How does a binder grip a surface where greasy rings, charged side chains and exposed backbone lie side by side? That is the problem at this site on the ATPase component of an ABC-type branched-chain amino acid transporter from Alistipes. All structures and outcomes here are computed predictions, and none comes from an experiment.

The target: MPPAEKHILEIDSAELAFGERRILSGVYLLVETGGVTAVLGRNGCGKSCLMKILSGSLKAGFCSMRIDGKWHRRFTEKEIRYLPQHPFIPGWLRLERALGDFGLQREDLERWFPEFISLRGTRIGELSGGEQRILECFIILRSPARFILLDEPFSQIAPLHVATLQTLIRQEKATKGILLTDHMYRHVTGIADRLYVMADGQAYPCENDEDLVRRGYLNHL

The starting nanobody, our first lead: QVQLQESGGGLVQPGGSLRLSCAASIMVFHHFMMSWVRQAPGEGREWVSYINYNGDHTYYADSVKGRFTIARDNVKNTLYLLMDSLKSDDTAVYYCARVAGGSRDYYKEENYDVWGQGTQVTVSS

Numbering runs sequentially along each chain, not by an antibody scheme. Every edit is made in the binder, whose binding loops are CDR1, CDR2 and CDR3.

Q: In CDR3, Gly101 pairs its backbone with target Pro87, and Ser103 with target Gly91 and Trp92. What do G101F and S103N do?

A: The modelled interaction gets weaker, and no reliable pose emerges. Larger side chains may obstruct backbone pairing, though neither edit is tested alone.

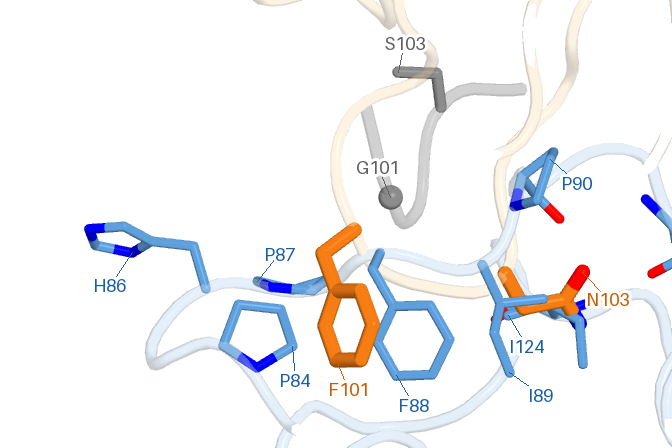
G101F and S103N overlaid on the earlier pose near target Pro87 and Ile89, with old side chains gray, new ones orange and target residues blue. Only one of the repeated predictions is pictured each time, with dashes for its possible hydrogen bonds; the description keeps to bonds found in a majority of the models.

Q: Tyr50 in CDR2 rests against target Pro90 and Trp92, while Arg98 in CDR3 grazes target Ser57. What about Y50F with R98N?

A: This variant is less likely to bind, by the model. Its placement is uncertain, so contacts cannot explain why.

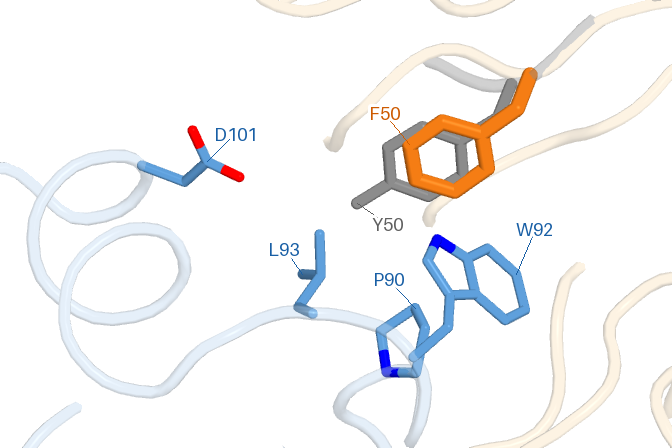
Y50F beside target Pro90 and Trp92.

Q: His30 in CDR1 hydrogen-bonds to the backbone of target Phe75, Thr76 and Ile80, and touches Glu77. How does H30R fare?

A: The modelled interaction weakens, leaving no dependable pose. Perhaps arginine is too long for this niche, despite the nearby acid.

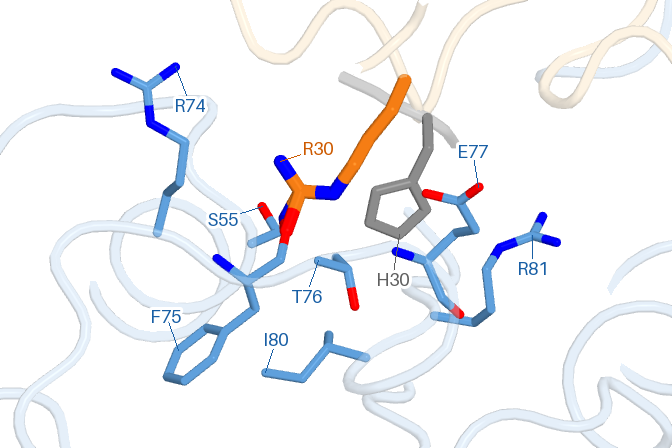
H30R among target Phe75, Thr76, Glu77 and Ile80.

Q: His57 in CDR2 hydrogen-bonds to target Arg97 and Asp101. What follows from H57R?

A: The modelled interaction gets far stronger, and this becomes the current lead. Arg57 forms a salt bridge with target Asp101, which probably outweighs repulsion from target Arg97. The pose also shifts, giving binder Met27 a backbone hydrogen bond to target Gly56.

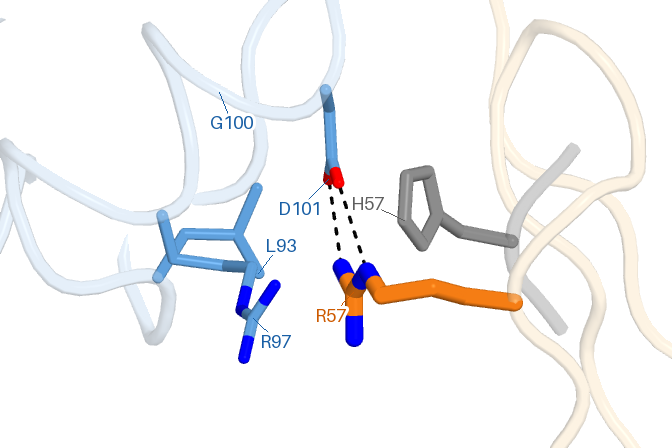
H57R beside target Arg97 and Asp101.

Q: Besides that Met27 bond, binder His30 now touches target Glu77 and Arg81, and Tyr53 in CDR2 meets target Asp101 and Phe102. What of M27V, H30N and Y53N?

A: Predicted binding is about unchanged, so the lead stays. Val27 touches target Tyr82, while Asn30 and Asn53 hydrogen-bond to target Glu77 and the Asp101 backbone, respectively. Gains and losses may cancel.

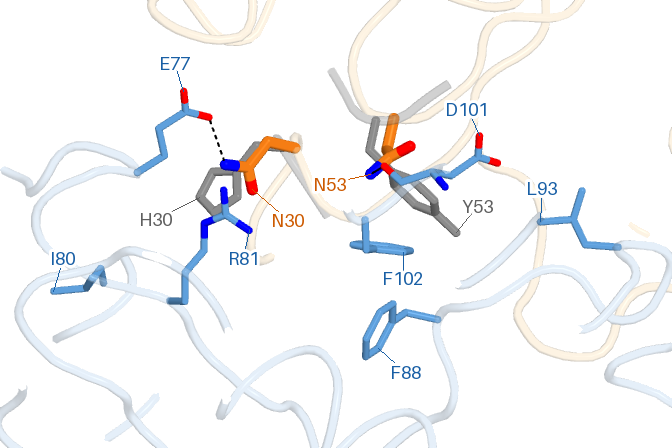
Y53N and H30N with target Glu77, Arg81, Asp101 and Phe102.

Q: Binder Arg57 holds the salt bridge. In CDR3, Gly102 pairs backbones with target Ile89, and Tyr106 leans on target Trp92. What happens with R57Y, G102A and Y106F?

A: By the model, binding is far less likely, with no trustworthy pose. Losing the charge is a plausible cause, but the other edits may contribute.

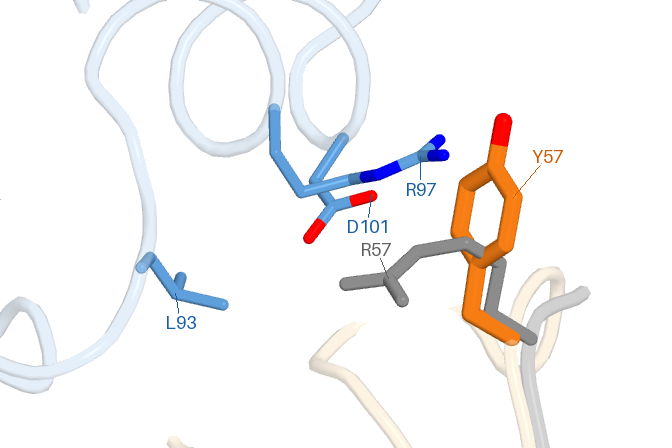
R57Y overlaid on the earlier pose near target Arg97 and Asp101.

Q: In CDR2, Tyr50 contacts target Trp92, and Asn52 hydrogen-bonds to target Asp101. Where do Y50W and N52S take us?

A: The modelled interaction strengthens, and both edits join the current lead. Trp50 lies against target Trp92, perhaps helped by its broader ring. Ser52 only brushes target Asp101, and binder Asp56 no longer sits close to that like charge.

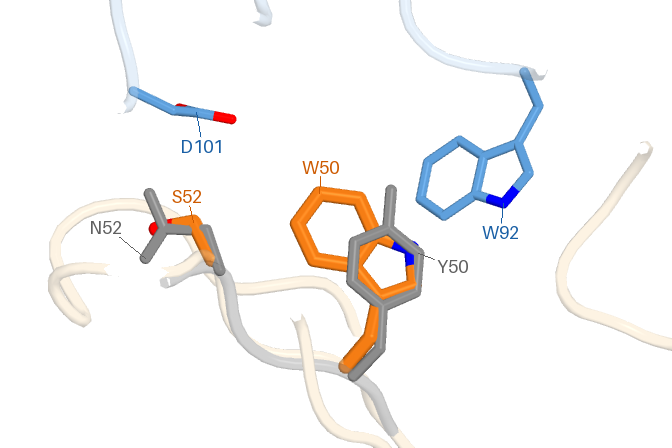
Y50W and N52S with target Trp92 and Asp101.

Q: His31 in CDR1 hydrogen-bonds to the backbone of target Tyr82. Binder Ser103 bonds to target Gly91 and Trp92, and binder Arg104 skims that tryptophan. What do H31N, S103P and R104G bring?

A: The variant is less likely to bind, by the model. Asn31 keeps its bond, but Pro103 loses those of serine, and Gly104 makes little contact. Proline has no backbone NH to donate, which may explain the decline.

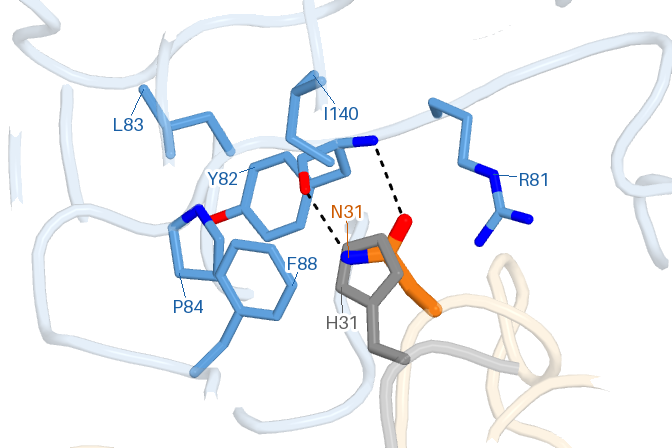
H31N near target Tyr82, Pro84 and Phe88.

Q: Ile26 in CDR1 touches target Ser57, binder Tyr53 meets target Asp101 and Phe102, and binder Ser103 holds its hydrogen bonds. What about I26L, Y53F and S103I?

A: The modelled interaction gets far weaker. Phe53 additionally reaches target Ile89, Pro90 and Leu93, but Leu26 and Ile103 hardly meet the target. Hydrogen bonds lost at binder positions 27 and 103 probably outweigh the added packing.

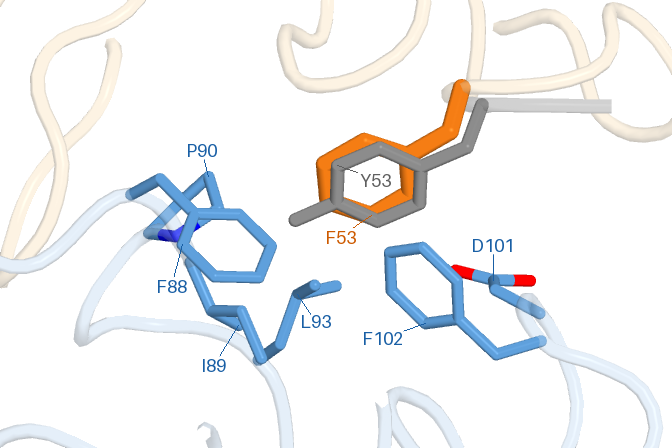
Y53F among target Ile89, Pro90, Leu93 and Phe102.

Q: Phe32 in CDR1 grazes target Phe88, and binder Trp50 rests on target Trp92. How do F32M and W50I fare?

A: Binding becomes far less likely, by the model. Met32 finds no steady partner, while Ile50 still touches target Trp92. Flat aromatic faces may suit these spots better, though the two effects cannot be separated.

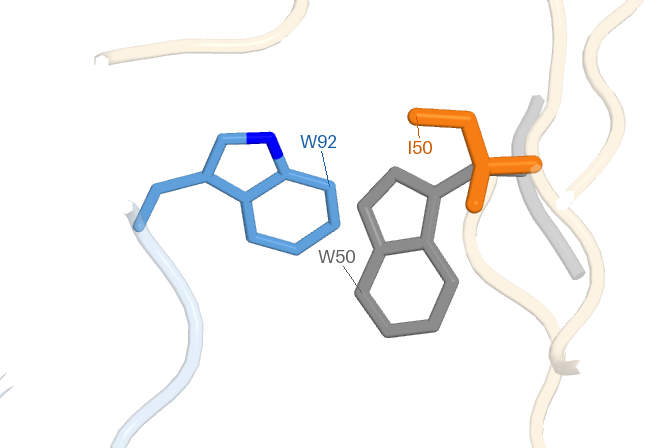
W50I beside target Trp92.

Q: Asn54 in CDR2 hydrogen-bonds to the backbone of target Asp101. In CDR3, Ala100 brushes target Pro90, and Tyr106 contacts target Trp92. What follows from N54D, A100S and Y106R?

A: The modelled interaction is far weaker, and the pose is unresolved. Placing an acid beside target Asp101 could be costly, as could removing the tyrosine ring.

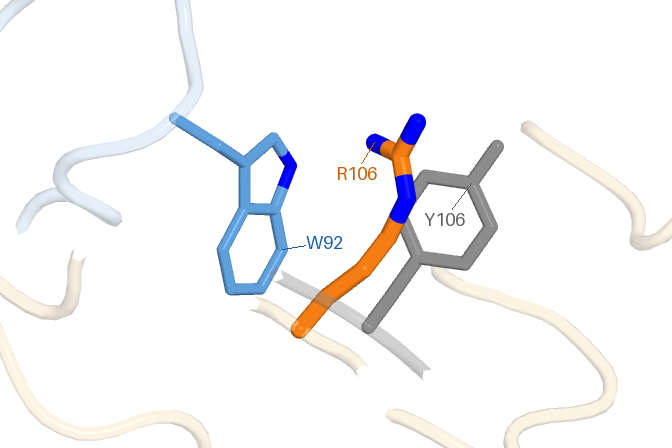
Y106R beside target Trp92.

Q: Binder Trp50 sits against target Trp92. What does the reversal W50Y do alone?

A: It weakens the modelled interaction, so tryptophan stays. Tyr50 touches the same partner, suggesting that the larger ring covers it better.

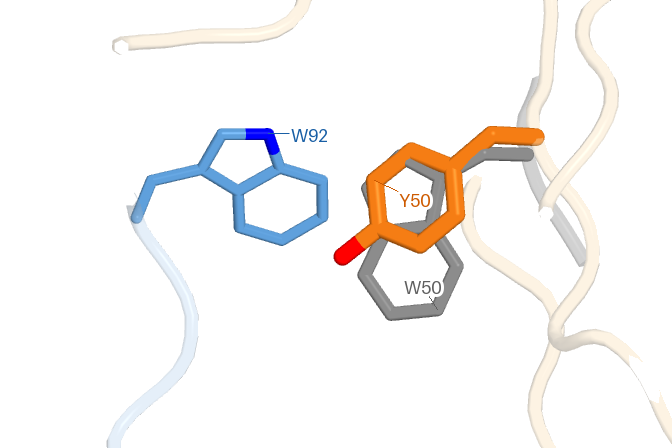
W50Y beside target Trp92.

Q: Binder His31 bonds to the backbone of target Tyr82, binder Phe32 skims target Phe88, and Val99 in CDR3 contacts target Pro90 and Trp92. What of H31N, F32Y and V99I?

A: This variant is more likely to bind, by the model, and becomes the current lead. Asn31 keeps the bond and joins Tyr32 against target Phe88, while Ile99 retains valine's partners. Framework Asn74 gains a hydrogen bond to target Glu77. Fuller packing may be the reason, but no single edit can take credit.

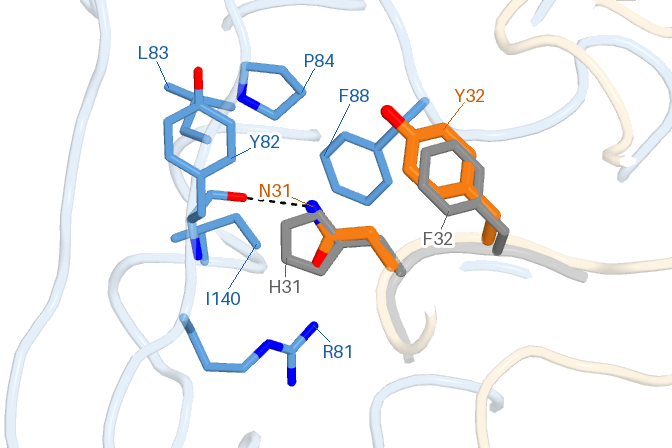
H31N and F32Y near target Tyr82 and Phe88.

Q: In CDR1, Val28 touches target Ser55 and Tyr82, His30 meets target Glu77 and Arg81, and Asn31 engages target Tyr82 and Phe88. What happens with V28S, H30E and N31W?

A: The modelled interaction gets far weaker, with no credible pose. Glutamate may repel target Glu77, tryptophan may crowd the backbone, and serine offers less nonpolar surface.

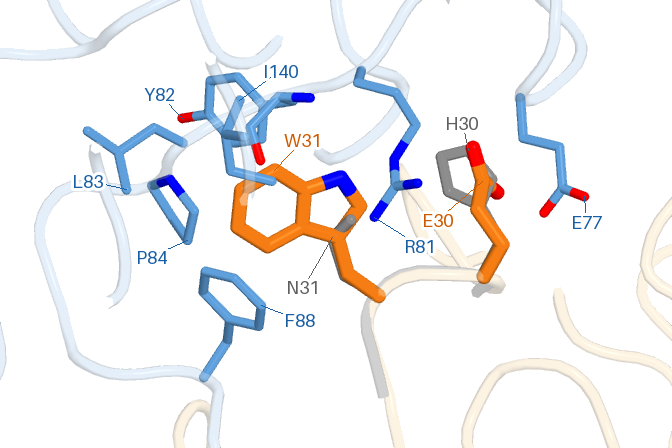
N31W and H30E overlaid on the earlier pose near target Glu77, Tyr82 and Phe88.

The best design overall carries H31N, F32Y, Y50W, N52S, H57R and V99I. By the model, it is far more likely to bind than the start, and its interface is confidently predicted.

Its sequence: QVQLQESGGGLVQPGGSLRLSCAASIMVFHNYMMSWVRQAPGEGREWVSWISYNGDRTYYADSVKGRFTIARDNVKNTLYLLMDSLKSDDTAVYYCARIAGGSRDYYKEENYDVWGQGTQVTVSS

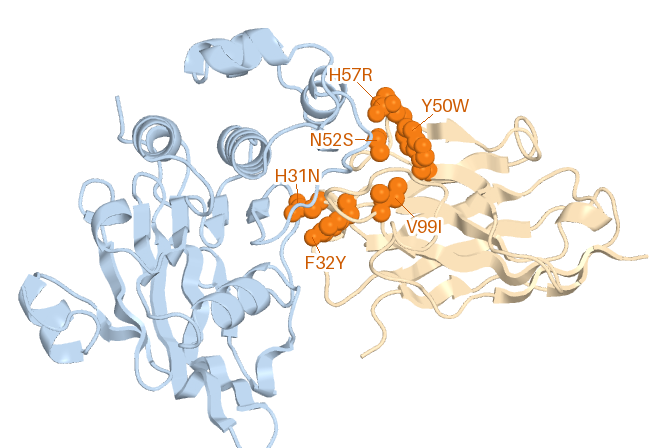
The final complex, with the target pale blue, the binder pale orange and side chains that differ from the start as orange spheres.

So what does this target want? The predictions most clearly favor arginine at binder position 57, facing target Asp101, and tryptophan at 50, against target Trp92. Binder Met33, Ile99 and Tyr106 add nonpolar cover around that target tryptophan. On evidence from combined edits, they also favor a compact hydrogen bonder at binder position 31, an aromatic ring at 32 beside target Phe88, and small residues at 101 to 103, where CDR3 pairs with the target's backbone.

They disfavor arginine at binder position 30 and, less certainly, bulk or proline in that CDR3 stretch, loss of the rings around target Trp92, and acids facing target Glu77 or Asp101.